Target, a bacterial SCP2 domain-containing protein: MVNRREFLKNLGLGTTAIVVPGCAVNGQKKGVVDSIIIISSKIKRQLLGEATDTFVELLLSGMELSFYVFKDDDYQEHLRDFEGRYFEGRYLFQTTDETVVASATFRKGRMHVHKSAIDKWDVKVTFQDSEALRDYLFSKDLDIIDSIAKNKVEVDGNLNYIYKFGFMANDLLGRLKLGIG

Starting design, a 68-residue minibinder: HKTESEIAHDKTWYAHVVFEMKRMDYKNTPKSDKKYELAKAKFLEAKRNLEAAKQRYKDVLAKEAAEQ

Folding the sequences together gives this model.
């Protein structure tokens, strides 16, 4: 279990950096930090153990909240395209049998996450189960990537959007100190 | 069937994602690390590739506008 001190250390906000200007005792900002601590702990359990049907929702929800926590320019660039305009992308994630469905929409400098399908998407990621999706997004092992190419994860639509998503997800995990290893 | 401008746009998007990845790798590599010079070189290469892709995209858009 990650305590508050360890969580802040994982964010690069060690004991001496705990006092951040602009991180006033605003109830909503404190609530977001508490929420990302809870979600981070749940994501960590599924990275180290069995990934369950909630994995994609946890990842998307954690990413959505992360844009309120990590305000540095490098992280905020995930919300922009190559011309510096707000990124507009629509993602559908679902299992092959569609029993697990989640979507994310990037628009006007914000990420919005839903527990439902969207009719129009720029990229659709269909995965056999949550472990297949986790391995696709976060594996360092080429044999696992090759296994994904054997139809456990199918990507339809704009492949550049999934490359961008993969980079965002890996940046998030690095900042939360959740990398495997 | 993708148009020439759609192809150029997609290539620019790819170059942009690669640039962001290499920039982060370079920024996170200490100068004392033996991989520092390689990370810097990969970042500069990705930067050149992105700028070239942007220029090709602009050229394709200008070509299509002239054909209207």
């Amino acid at each position: 279990m990650v305590n508050r001190r360890e969580f802040l250390k994982n964010l690069g906000l060690g004991t001496t950096a705990i006092v951040v200007p602009g991180c006033a005792v605003n109830g909503q900002k404190k609530g977001v930090v508490d929420s990302i601590i809870i979600i981070s702990s749940k994501i960590k359990r599924q990275l180290l153990g069995e990934a369950t049907d909630t994995f994609v929702e946890l990842l998307l929800s954690g990413m959505e909240l992360s844009f309120y926590v990590f305000k540095d320019d490098d992280y905020q660039e995930h919300l922009r395209d190559f011309e510096g305009r707000y990124f507009e992308g629509r993602y559908l994630f679902q299992t092959t049998d569609e029993t697990v469905v989640a979507s994310a929409t990037f628009r006007k400098g914000r990420m919005h996450v839903h527990k439902s399908a969207i009719d129009k998407w720029d990229v659709k990621v269909t995965f056999q189960d949550s472990e297949a999706l986790r391995d696709y997004l976060f594996s360092k092992d080429l044999d696992i990537i090759d296994s994904i190419a054997k139809n456990k994860v199918e990507v339809d639509g704009n492949l550049n959007y999934i490359y961008k998503f993969g980079f965002m997800a890996n940046d998030l995990l690095g900042r939360l100190k959740l990398g495997i290893g | 069937h993708k148009t020439e401008s759609e192809i150029a746009h997609d290539k620019t998007w790819y170059a942009h994602v690669v640039f962001e990845m290499k920039r982060m790798d370079y920024k996170n590599t200490p100068k004392s690390d033996k991989k520092y010079e390689l990370a810097k070189a990969k970042f500069l290469e990705a930067k050149r590739n992105l700028e070239a892709a942007k220029q090709r995209y602009k050229d394709v858009l200008a070509k299509e506008a002239a054909e209207q």

The site combined aromatic target residues (F82, F87, Y161, Y163, F167) with polar and charged ones, including D74, N160 and K164. The binder met it mainly through helix 1. Structures and outcomes alike were computed, with nothing measured in the lab. Each mutant was compared with the baseline, the best design up to that point, and all changes were in the binder.

## Mutant 1: T12->M + Y57->H

T12 in helix 1 and Y57 in helix 2 both rested against target F82. Changing them together weakened the modelled interaction. No reliable pose emerged, so the cause was unclear.

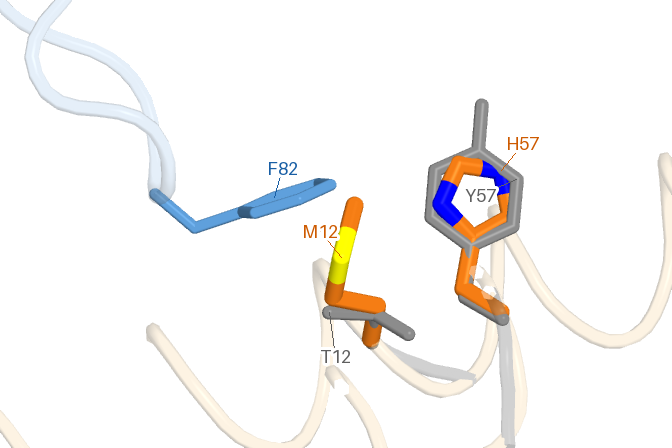
T12->M + Y57->H overlaid on the earlier pose near F82, with old side chains gray, new ones orange and target residues blue. Here and below, any dashes link polar atoms that lie close in one sampled model; the text counts only contacts that most of the models share.

## Mutant 2: H9->Y

H9, early in helix 1, also touched target F82. The mutant scored about level with the baseline and was not kept. Tyrosine made the same contact, apparently trading one ring for another without benefit.

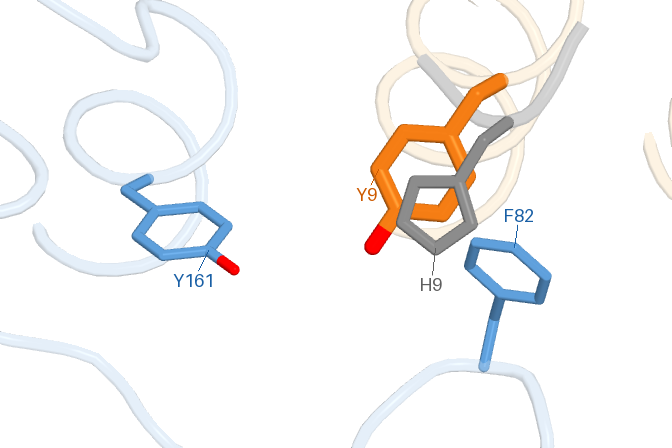
H9->Y beside target F82 and Y161.

## Mutant 3: H16->E

H16 lay against target F82 from the middle of helix 1. With glutamate there, the design was predicted to bind much more tightly and became the baseline. E16 still touched F82. Binder D10 gained a hydrogen bond to target N158 and binder M24 reached target D171, while binder W13 lost target D81 and K164. The helix may have settled differently, but the contacts did not clearly explain so large a gain.

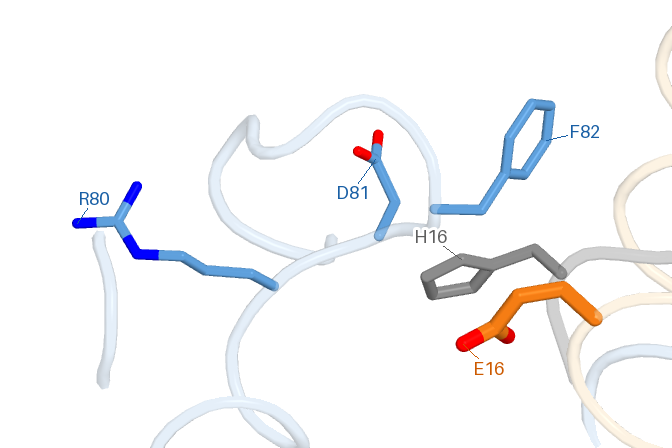
H16->E with target R80, D81 and F82.

## Mutant 4: Y14->H

Y14 in helix 1 leaned on target Y163. Histidine made a far poorer predicted binder. It kept that contact, though binder M24 lost target D171. The smaller, more polar ring probably covered Y163 less well.

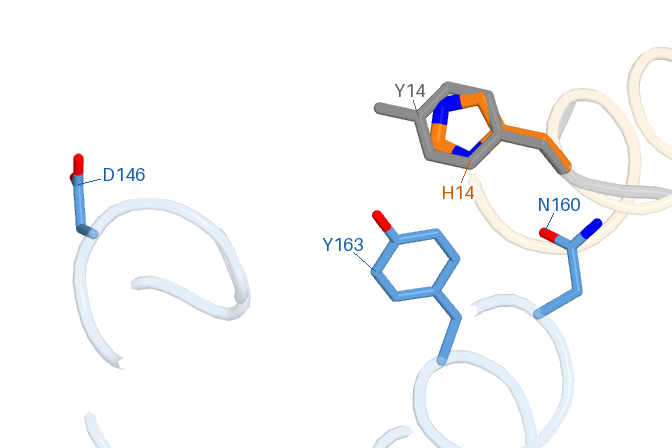
Y14->H near target D146, N160 and Y163.

## Mutant 5: D10->E

D10 in helix 1 hydrogen-bonded to target N158 and, through a backbone interaction, to N160. Lengthening it was predicted to destabilize the complex greatly. The binder took a different pose, with E10 against target F167 and near the like charge of D171. Aspartate's shorter reach may have suited the original hydrogen bonds.

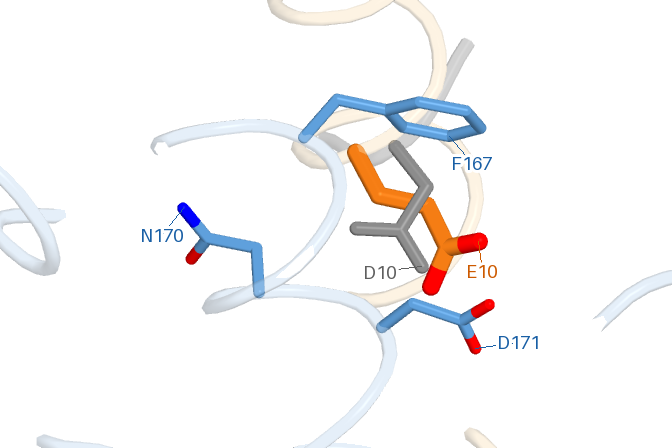
D10->E near target F167, N170 and D171, with the old binder overlaid on the new pose.

## Mutant 6: W13->T

W13 in helix 1 nestled among target F82, F87, N160 and Y161. The modelled interaction became much weaker with threonine. Only N160 remained in contact, suggesting that a small side chain could not fill this aromatic pocket.

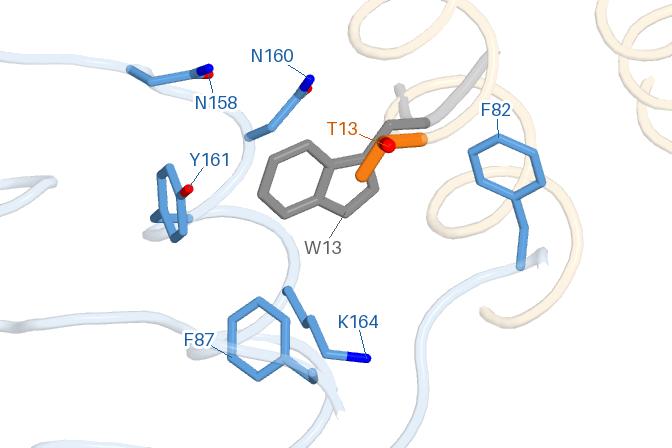
W13->T among target F82, F87, N158, N160, Y161 and K164.

## Mutant 7: Y14->I

Isoleucine replaced the tyrosine that lay against target Y163. This mutant scored far below the baseline and could not be placed with confidence. Given the histidine result, hydrophobicity alone seemed as inadequate as a small ring alone.

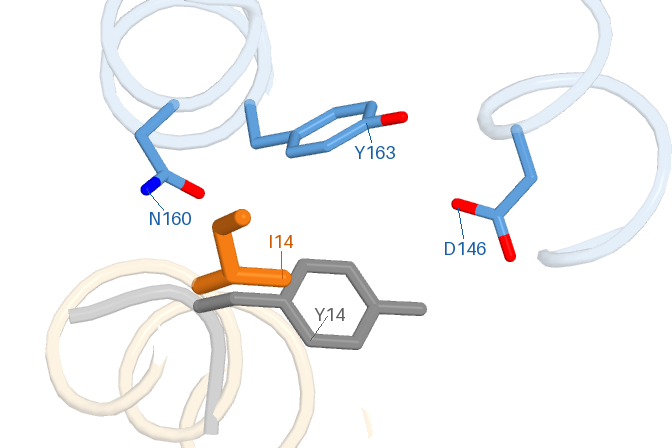
Y14->I overlaid on the earlier pose near target D146, N160 and Y163.

## Mutant 8: W13->V + V18->F

W13 occupied the aromatic pocket, while V18, further along helix 1, only grazed target L142. The pair was predicted to bind far more weakly. Its pose was uncertain. Losing tryptophan could have been enough, judging by W13->T, but the effect of F18 was not isolated.

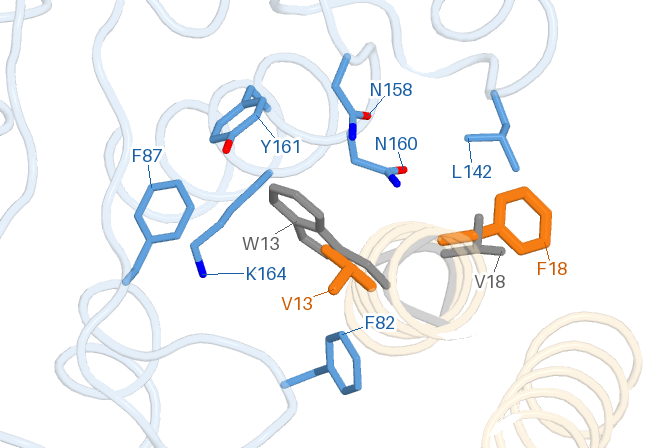
W13->V + V18->F overlaid on the earlier pose, with target F82, F87, L142, Y161 and neighbors.

## Mutant 9: H9->Y + E20->L

In helix 1, H9 touched target F82 and E20 touched target F167. Together the changes were predicted to stabilize the complex, and both were carried forward. Each new residue kept its partner. Binder W13 regained target K164, and binder R23 added a salt bridge to target E77. Leucine plausibly suited the nonpolar F167 ring better than a charged group did. H9->Y alone had been neutral, which pointed to L20, though that test used an earlier baseline.

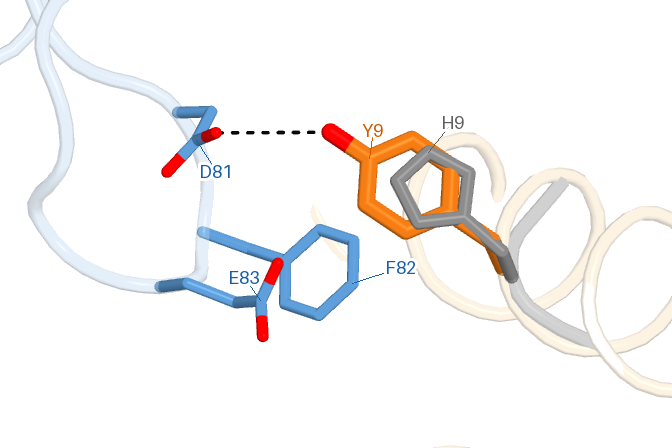
The H9->Y change beside target D81, F82 and E83.

## Mutant 10: L20->M + K54->Y

L20 covered target F167, and K54 in helix 2 just brushed target F82. Predicted binding was essentially unchanged, so the baseline stayed. M20 held F167, Y54 settled against F82 and binder Y57 reached target E83, but binder R23 lost its salt bridge to target D74. Gains and losses may have cancelled.

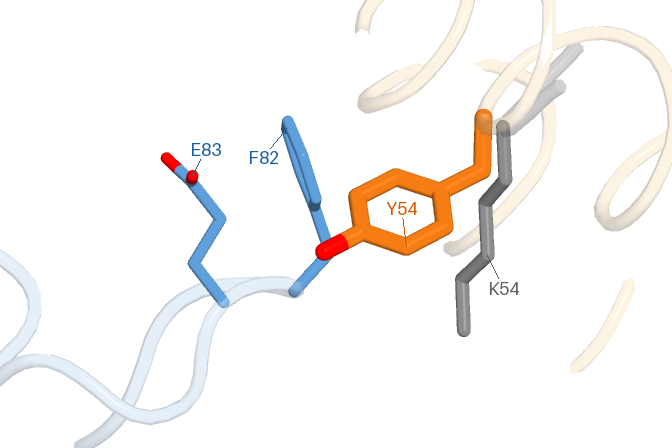
K54->Y next to target F82 and E83.

## Mutant 11: Y9->K + Y14->V

Y9 sat against target F82, and Y14 now touched both L142 and Y163 of the target. The result was a much poorer predicted binder. K9 retained F82, but V14 lost both partners and merely skimmed target N160. Binder V17 also lost target K164. Shrinking residue 14 was the likelier cause, although K9 may have contributed.

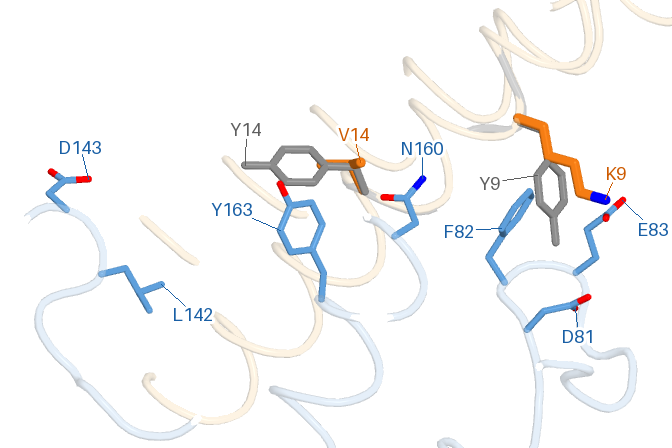
Y9->K + Y14->V with target F82, L142, N160, Y163 and neighbors.

## Mutant 12: M21->Y + A53->G

M21 in helix 1 touched target L142 and F167, while A53 in helix 2 had no consistent target contact. The modelled interaction got stronger, and this mutant became the baseline. Y21 kept both partners, reached target K140, and hydrogen-bonded to N170 and the F167 backbone. Binder K54 and Y57 gained target F82 and E83, respectively. Tyrosine's ring and hydroxyl seemed well matched to this mixed patch, but G53, still without steady contact, was not tested separately.

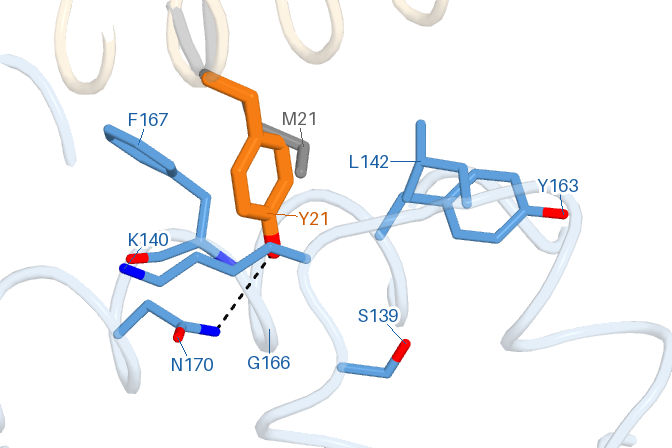
M21->Y among target K140, L142, F167, N170 and neighbors.

## Mutant 13: E16->P + Y57->E

E16 contacted target F82, and Y57 contacted both F82 and E83. The mutant fell far below the baseline in predicted binding. No dependable pose was found. Proline could have disrupted helix 1, and E57 could have repelled target E83.

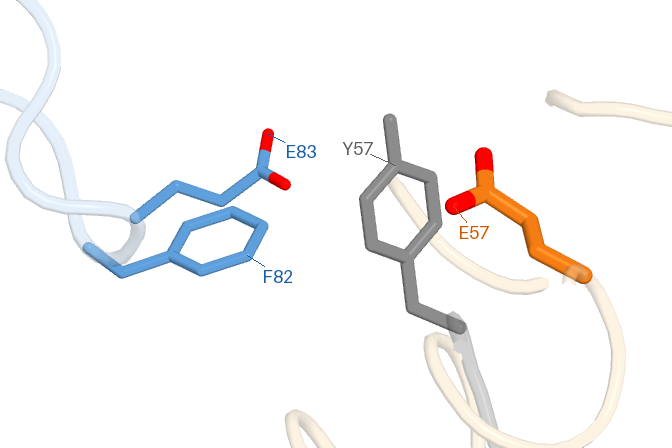
Y57->E overlaid on the earlier pose beside target F82 and E83.

## Mutant 14: Y14->M + V17->A

Y14 touched target L142 and Y163, and V17, a turn along, touched Y163 and K164. This design was predicted to bind more weakly. Both replacements kept only Y163. Binder Y57 gained a hydrogen bond to target E83, but binder R23 and K27 lost their salt bridges to the target. Thinner packing may have loosened the helix, with neither change isolated as the cause.

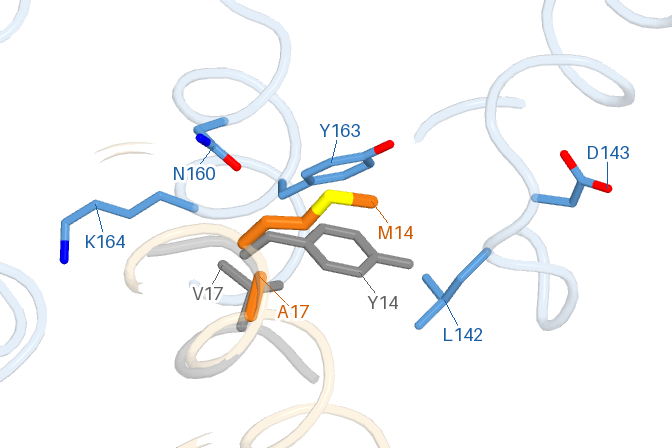
Y14->M + V17->A near target L142, D143, N160, Y163 and K164.

## Mutant 15: Y9->F

Y9 rested against target F82 and by now hydrogen-bonded to D81. Removing its hydroxyl left the modelled interaction about the same, and tyrosine was retained. F9 kept F82, and binder Y21 added packing against target N170. The lost hydrogen bond appeared to matter little.

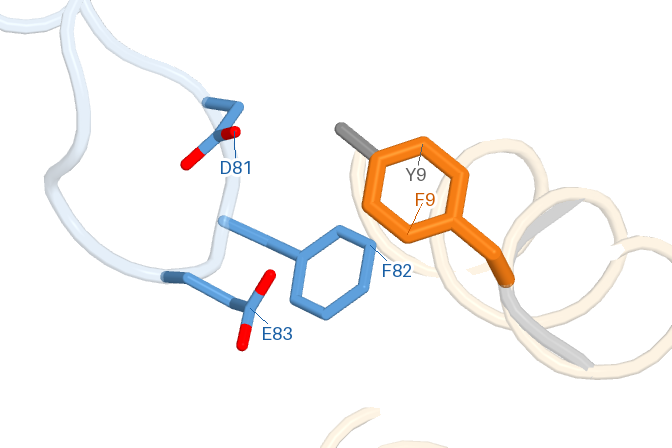
Y9->F with target D81, F82 and E83.

## Mutant 16: E16->A + Y21->L

E16 touched target F82, while Y21 spanned target K140, L142, F167 and N170. The changes were predicted to destabilize the complex severely. A16 still met F82, but L21 kept only F167 and made no hydrogen bonds. Binder Y14 lost target L142, and binder Y57 lost target E83. Removing tyrosine was a plausible cause, though position 16 had also proved sensitive.

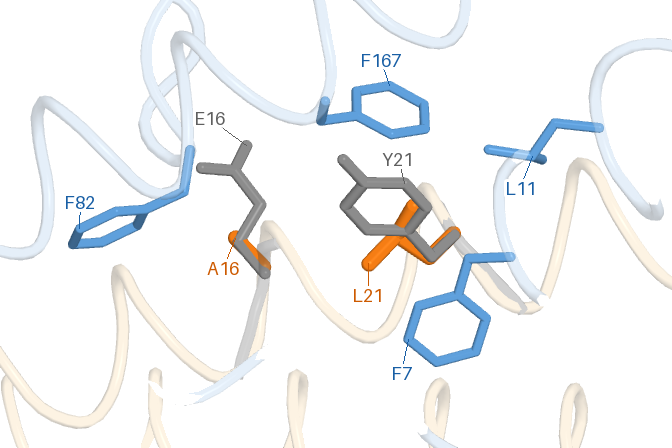
E16->A + Y21->L with target F7, L11, F82 and F167, the old binder overlaid on the new pose.

## The final design and what the target favored

Mutant 12 was the best overall, carrying H9->Y + H16->E + E20->L + M21->Y + A53->G. It scored far above the starting design, with a confidently predicted interface.

Final sequence: HKTESEIAYDKTWYAEVVFLYKRMDYKNTPKSDKKYELAKAKFLEAKRNLEAGKQRYKDVLAKEAAEQ

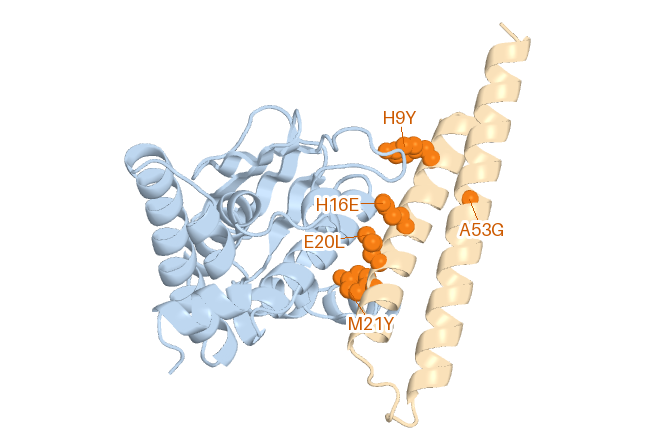
The final complex, with the target pale blue, the binder pale orange and changed side chains as orange spheres.

The predictions favored large aromatics along binder helix 1: W13 in the pocket of target F82, F87 and Y161, Y14 against L142 and Y163, and Y21 against F167 with hydrogen bonds nearby. They also favored the short D10 beside target N158 and N160, glutamate over histidine at 16, and probably a nonpolar residue at 20. Binder V17 and Y57 added packing, and R23 and K27 paired with the acidic target patch at D74 and E77, though none was tested alone. Position 9 tolerated different rings.

The changes to avoid, by these predictions, were shrinking W13, replacing Y14 and lengthening D10. Combined changes also argued, less directly, against proline at 16, leucine at 21 and glutamate at 57.